# Designing a minibinder for a bacterial thioredoxin-like protein

The target is a thioredoxin-like fold domain-containing protein from bacteria.

Target sequence: MSPDKRKVEVFTEGCPRCEETVSLVRSLACENCEVTVWDVKAGCETNECRDKADDYGITYYPSVAVNGKLLDCSLRGENPTADTLRAAGIGT

Starting binder sequence: NEDEREIRRFRRALERILRIMERMRLDSPYARRAYILARNMLNKLRAGEISVEKFRQMKENMIDAWRVFDEMVGGESEEFREMREIMREVA

Modelled complex:
Amino acid sequence: MSPDKRKVEVFTEGCPRCEETVSLVRSLACENCEVTVWDVKAGCETNECRDKADDYGITYYPSVAVNGKLLDCSLRGENPTADTLRAAGIGT
Amino acid sequence: NEDEREIRRFRRALERILRIMERMRLDSPYARRAYILARNMLNKLRAGEISVEKFRQMKENMIDAWRVFDEMVGGESEEFREMREIMREVA
Repeated sequence: MSPDKRKVEVFTEGCPRCEETVSLVRSLACENCEVTVWDVKAGCETNECRDKADDYGITYYPSVAVNGKLLDCSLRGENPTADTLRAAGIGT
Repeated sequence: NEDEREIRRFRRALERILRIMERMRLDSPYARRAYILARNMLNKLRAGEISVEKFRQMKENMIDAWRVFDEMVGGESEEFREMREIMREVA
């Protein structure tokens, strides 16, 4: 039984709107949040970013997942707001 | 066991869904996401490379993607009715 750290994953291709979402997630994240940023344009050293994006079926950047579940806004091709991120539990 | 039976049922459902989607040839980001998830999940299930915990996470994401796909693109064709029944059986 590990601590219930909230696992937050942000998928980015380095665009300005992606950077806004990354910054917003980081500003809202608390010590109970483990934030990982997957940059698929820059690539990971081991292709891990692409493997993770494929696991979620990412077709929109930025996309955000919390505890393995994509946010509804990401499923719909919309950017998150502070309110949607808080509703997903980021910062709590 | 029950987890193994659930996984086999979902694998079969994904096979059916993929065959239907391949016939439809939809051009939509919602359809593409649902297709990518179904194909990737099916590949992992066939390879035996997925824990029960990962299966449940991927299943939840697949169901969410399916709901958005059906909402945004769905219609009254036999293909959509068939896919809805398949997803209802395993959701």

All structures here are predicted, and the effect of each sequence change is inferred from a model's assessment of the interface, not measured.

## The target's aspartates and the binder's helices 2 and 3

Step 1 substitutes N40L in the binder's helix 2 and A65K in helix 3, and the calculation strongly disfavors the pair. N40 originally rests against target D54 and hydrogen-bonds to its backbone, while A65 just grazes target L75. The variant cannot be placed reliably on the target. Leucine cannot make that hydrogen bond, and lysine brings bulk and charge near a hydrophobic residue, so either could be responsible. The starting sequence remains the working design.

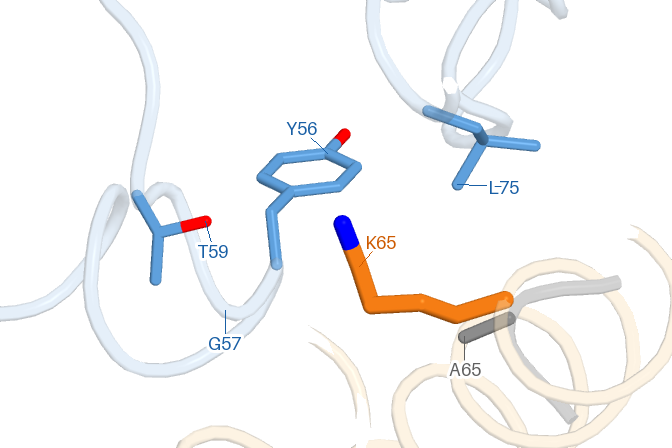
A65K beside target Y56, G57, T59 and L75, with the old side chain in gray, the new one in orange and target residues in blue. Throughout, dashed lines are the polar contacts of just the one model drawn; the text goes by what most predictions agree on, which may be fewer bonds.

Step 2 combines N40R with E60D, for a predicted gain. R40 keeps contact with target D54, hydrogen-bonds to the backbone of D51, and forms salt bridges with D51, D54 and D55. A long, positive side chain suits this acidic helix. Meanwhile, the shorter D60 gives up the salt bridge that E60 makes with target K69. Arginine is therefore the likelier source of the gain, although it is not tested alone. Both substitutions enter the working design.

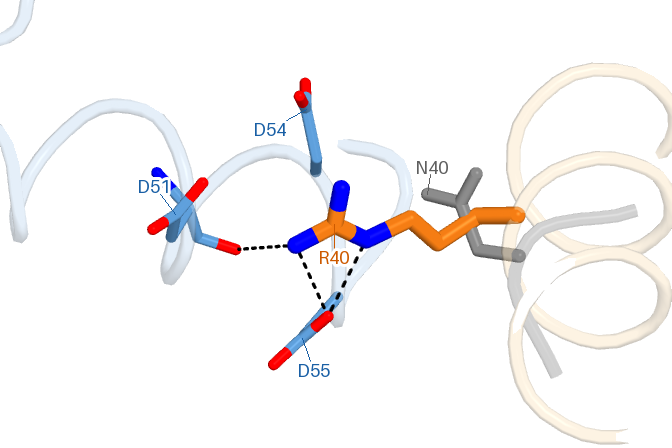
N40R with target D51, D54 and D55.

## Around target G57 and L75

In step 3, R33Y in helix 2 makes the binder less likely to bind, by the model. R33 lies against target G57 and L75 and hydrogen-bonds to the backbones of G57 and S74. Tyrosine keeps both surface contacts, adds one with target T59, and trades the hydrogen bonds for one to the Y56 backbone. Its rigid ring may fit this space less comfortably than a flexible chain. R33 stays.

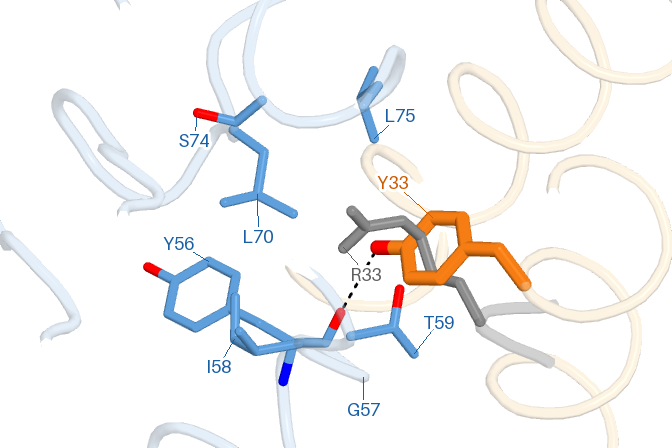
R33Y with target Y56, G57, T59, S74 and L75 among the surrounding residues.

Step 4 pairs F10M with R33K and is predicted to be harmless, though no real improvement. Position 10, in helix 1, has no lasting target contact with either side chain. K33 touches target T59 and loses arginine's contacts with G57, S74 and L75. Elsewhere, binder K54 is no longer close to the like-charged target K52, which may offset that loss. Arginine's hydrogen bonds thus appear dispensable. Neither substitution is kept.

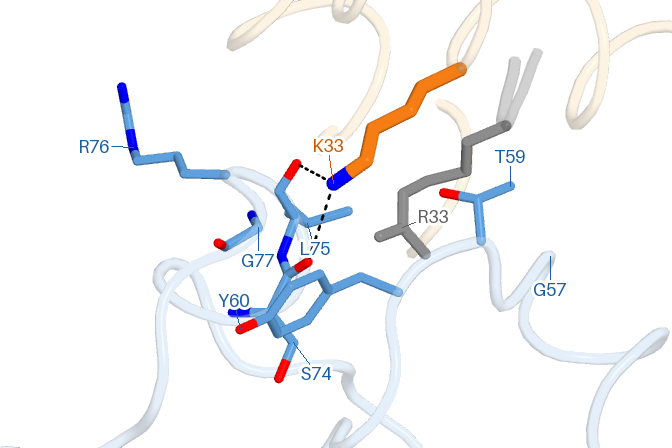
R33K near target G57, T59, S74 and L75.

## Near target R76

Step 5 introduces R33L and E71A, and the predicted loss is large. The model finds no dependable binding arrangement. Leucine is shorter than arginine and branched, so it may sit poorly against target G57 and L75. Alanine removes the salt bridge between E71, in binder helix 3, and target R76. The two effects cannot be separated, and the working design is unchanged.

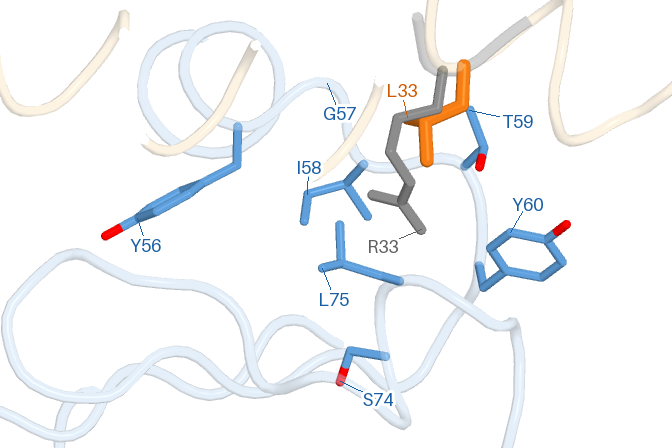
R33L laid onto the earlier design's pose, near target G57, T59, S74 and L75.

Step 6, I36V with E71L, is also strongly disfavored. I36, in helix 2, only brushes target G57 and T59, and valine shortens it by one carbon. Leucine at 71 cannot pair with the charge of target R76. The variant's placement is too uncertain to show new contacts, but the missing salt bridge, shared with step 5, is the more obvious suspect. Both substitutions are dropped.

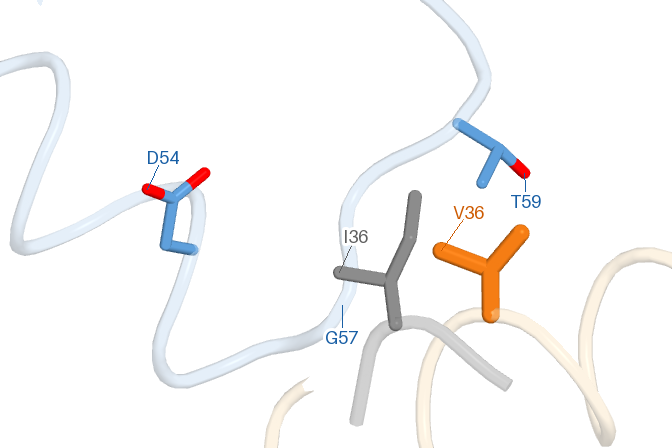
I36V with target D54, G57 and T59.

With R40F and V68F in step 7, the model considers binding much less likely and cannot settle on a complex. Phenylalanine at 40 can form none of arginine's salt bridges to the target's aspartates. At 68, in helix 3, a large ring replaces a compact valine that sits against target L75 and R76. Lost charge pairing, crowding or both could explain the result, and neither substitution is retained.

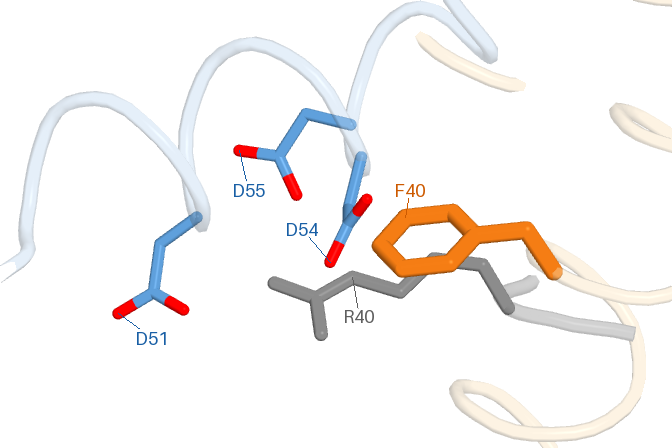
R40F facing target D51, D54 and D55.

Step 8 makes Y30V and E71W, a combination predicted to be very harmful. Both original residues engage target R76: Y30, from helix 2, leans on it and hydrogen-bonds to its backbone, while E71 pairs with its charge. Valine lacks tyrosine's reach and hydroxyl, and tryptophan has no negative charge. Weakening both holds on R76 plausibly explains why no reliable complex emerges. The working design keeps Y30 and E71.

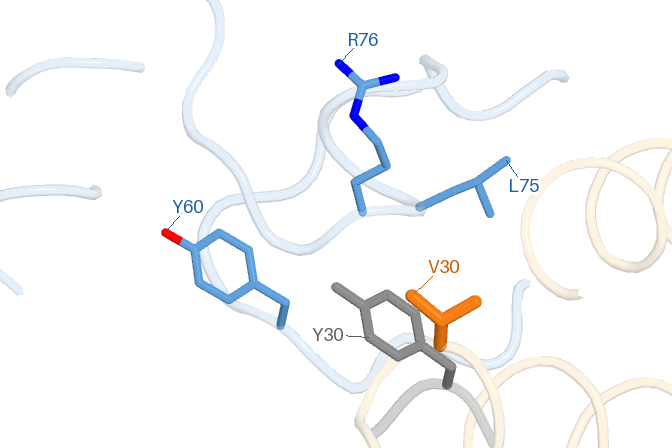
Y30V with target Y60, L75 and R76.

## Helix 3 along the target surface

Step 9 tests M58K alone and gives a large predicted loss. M58 rests against target D55. Lysine forms a salt bridge with that aspartate, but binder K54 loses its close packing against the same residue. Since binder R40, K44 and K54 already pair with D55, another positive charge may add little while disturbing the fit. A new salt bridge need not improve an interface, and M58 is retained.

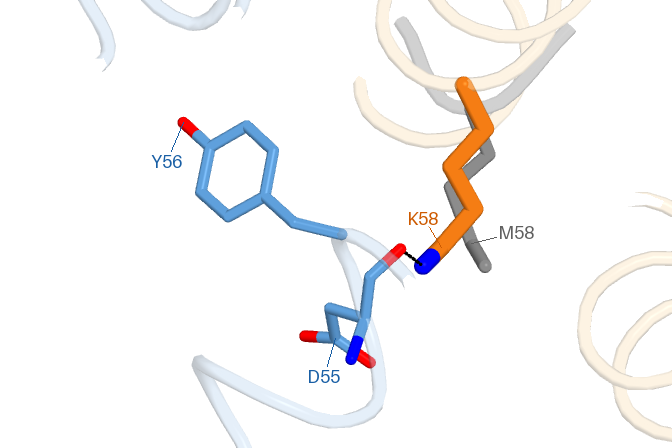
M58K with target D55 and Y56.

Step 10 makes two conservative substitutions, R32K and E71D, which the calculation disfavors. Neither side chain at position 32, in helix 2, contacts the target consistently. D71 preserves the salt bridge to target R76, yet binder M58 loses contact with target D55. The shorter acid may shift helix 3, although R32K could also contribute. The loss is milder than in the variants with an uncharged residue at 71, consistent with that charge being useful. Neither substitution is adopted.

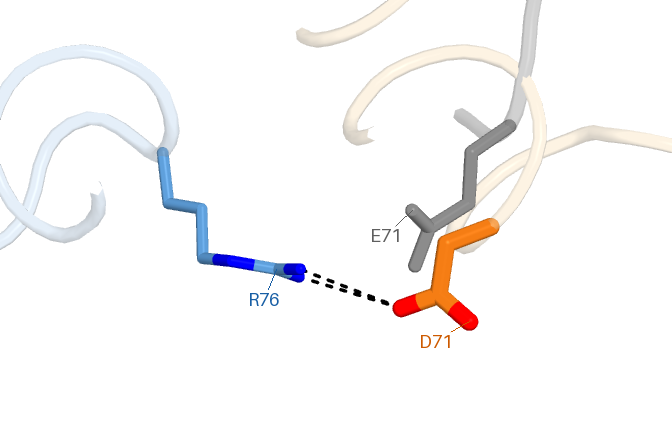
E71D with target R76.

In step 11, K54Q and V68Q together make binding far less likely, by the model, and leave the binder's position unresolved. K54Q removes a salt bridge to target D55, along with a potentially repulsive approach to target K52. V68Q puts a polar amide where valine offers a nonpolar surface to target L75 and R76. Either change may outweigh any relief of repulsion, and the pair is discarded.

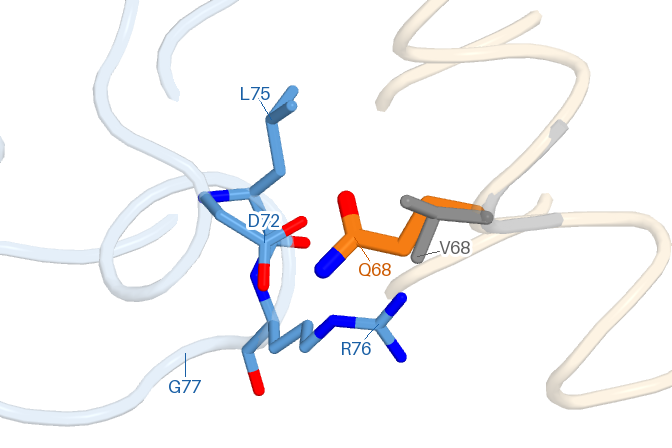
V68Q laid onto the earlier design's pose, with target D72, L75, R76 and G77.

Step 12 joins M58L to D64F, and the calculation strongly disfavors the result. In the working design, M58 touches target D55, while D64 forms a salt bridge with target K69 and contacts L75. Phenylalanine removes the only salt bridge to K69 left after step 2, and branched leucine may not reproduce methionine's fit. With no trustworthy complex to inspect, the cause remains open. M58 and D64 stay.

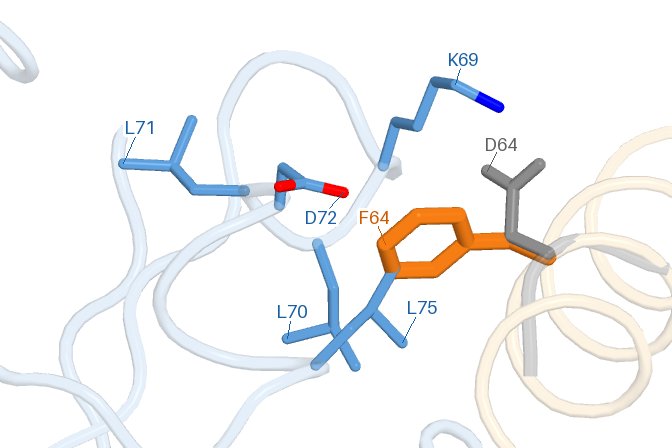
D64F laid onto the earlier design's pose, with target K69, L70, L71, D72 and L75.

## Helix 2 and the target's G57 and G68 loops

Step 13 makes the single substitution R33M, which is predicted to be helpful. Methionine keeps arginine's contacts with target G57 and L75 while giving up the backbone hydrogen bonds to G57 and S74. This suggests that the site values a slender, flexible chain and has little need for a charged tip. That reading fits the tolerated lysine and the disfavored tyrosine, and is compatible with the leucine result, which E71A confounds. M33 joins the working design.

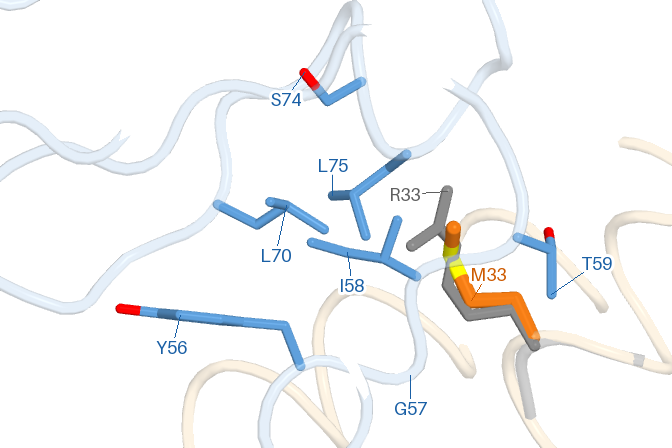
R33M with target G57, S74, L75 and neighboring residues.

Step 14 couples R46K with Q57M, for a predicted loss. Position 46, in helix 2, makes no sustained target contact before or after. Q57, in helix 3, lies against target G68, and methionine keeps this contact while adding one with target Y56. The contacts do not explain the decline, and the working design stands.

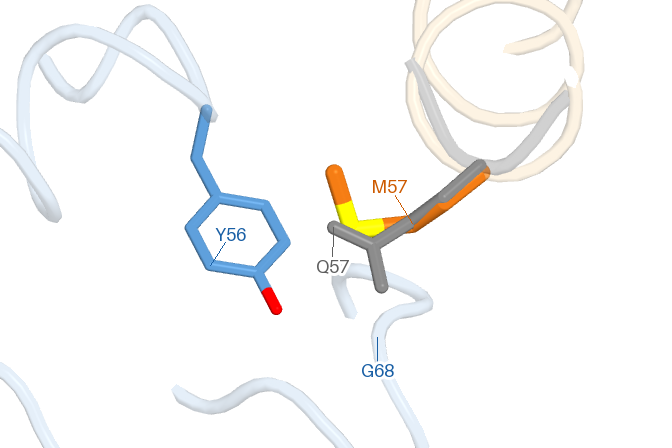
Q57M with target Y56 and G68.

In step 15, I36K and L37I in helix 2 leave the predicted likelihood of binding essentially unchanged. I36 contacts target G57. Lysine keeps that contact, reaches target D54 to form a salt bridge, and hydrogen-bonds to the I58 backbone. I37 touches target Y56, as leucine does. The new polar bonds may only repay the cost of removing water from lysine, or L37I may cancel a benefit. The pair is not carried forward.

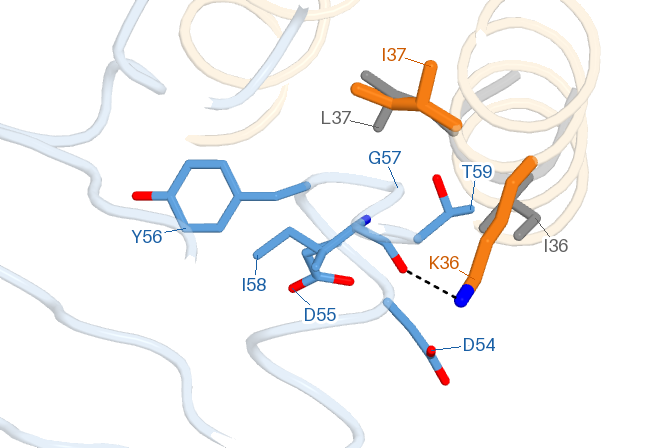
I36K and L37I with target D54, D55, Y56, G57, I58 and T59.

Step 16 repeats L37I, now with Q57R, and is predicted to be very harmful. This time I37 contacts target G57 instead of Y56. R57 still touches target G68, but binder R40 loses its hydrogen bond to the backbone of target D51. Because L37I is tolerated in step 15, suspicion falls on Q57R or the combination, though K36 could have masked a cost there. Both substitutions are set aside.

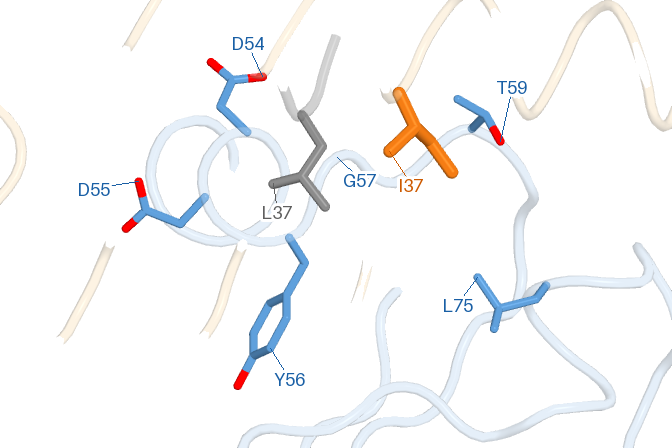
L37I with target D54, D55, Y56, G57, T59 and L75.

## Behind the contact surface

Step 17 substitutes E2L in helix 1 and A34V in helix 2, and the model favors the pair. Neither position holds a steady target contact before or after. However, the backbone of binder P29 gains a hydrogen bond to target T59, and binder I36 gains contact with target D54. The larger valine may adjust how helix 2 sits, but its effect cannot be separated from that of E2L. Both are kept.

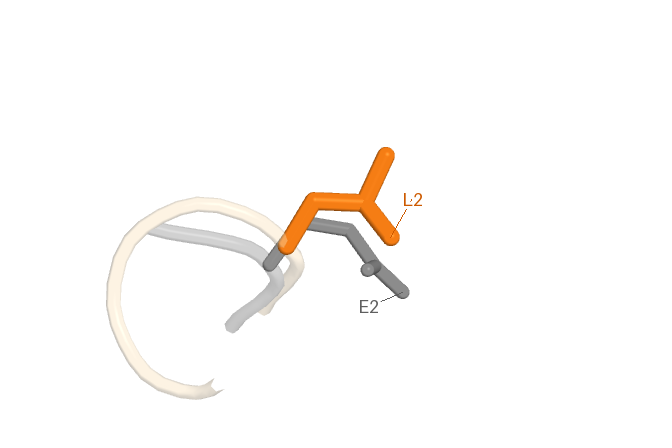
E2L, with no target residue close enough to be drawn.

## What the target asks of a binder

The best design overall comes from step 17 and carries E2L, R33M, A34V, N40R and E60D. By the model, it is far more likely to bind than the starting design, and its interface is predicted with confidence.

Final sequence: NLDEREIRRFRRALERILRIMERMRLDSPYARMVYILARRMLNKLRAGEISVEKFRQMKDNMIDAWRVFDEMVGGESEEFREMREIMREVA

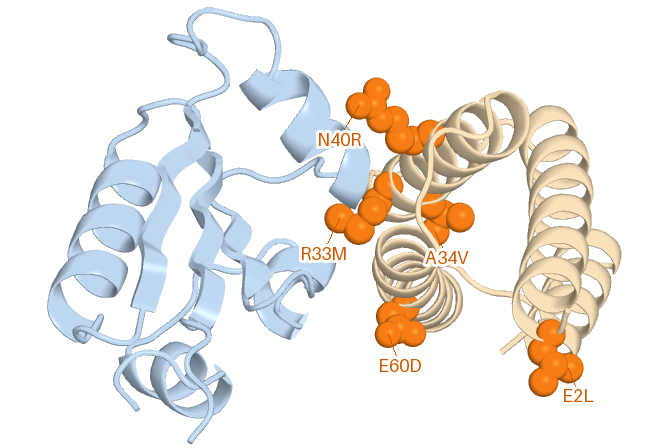
The whole final complex, with the target in pale blue, the binder in pale orange and side chains that differ from the start as orange spheres.

The predictions favor complementary charges at three places. Binder R40, K44 and K54 face the target's acidic helix, with all three pairing with D55 and R40 also reaching D51. Binder D64 pairs with target K69, and binder E71 with target R76. Support for these charges comes from the modelled contacts and paired substitutions, so their individual importance is uncertain.

Between the charges, the predictions favor well-fitted, uncharged side chains. The clearest preferences, each tested alone, are for methionine at 33, against target G57 and L75, and methionine over lysine at 58, against target D55. The favored design also has hydrophobic L37 on target Y56 and compact V68 on target L75 and R76. Binder Y30 hydrogen-bonds to the target backbone at R76, and N61, though never varied, does so at G68 and L70. Glutamine is worth keeping at 57, since both variants that replace it are disfavored.

The calculations argue against tyrosine at 33 and lysine at 58 and, less directly, against hydrophobic replacements at 40, 64 and 71 or a larger side chain at 68. They also suggest that extra contacts are no guarantee of a predicted gain, and that positions away from the target deserve attention.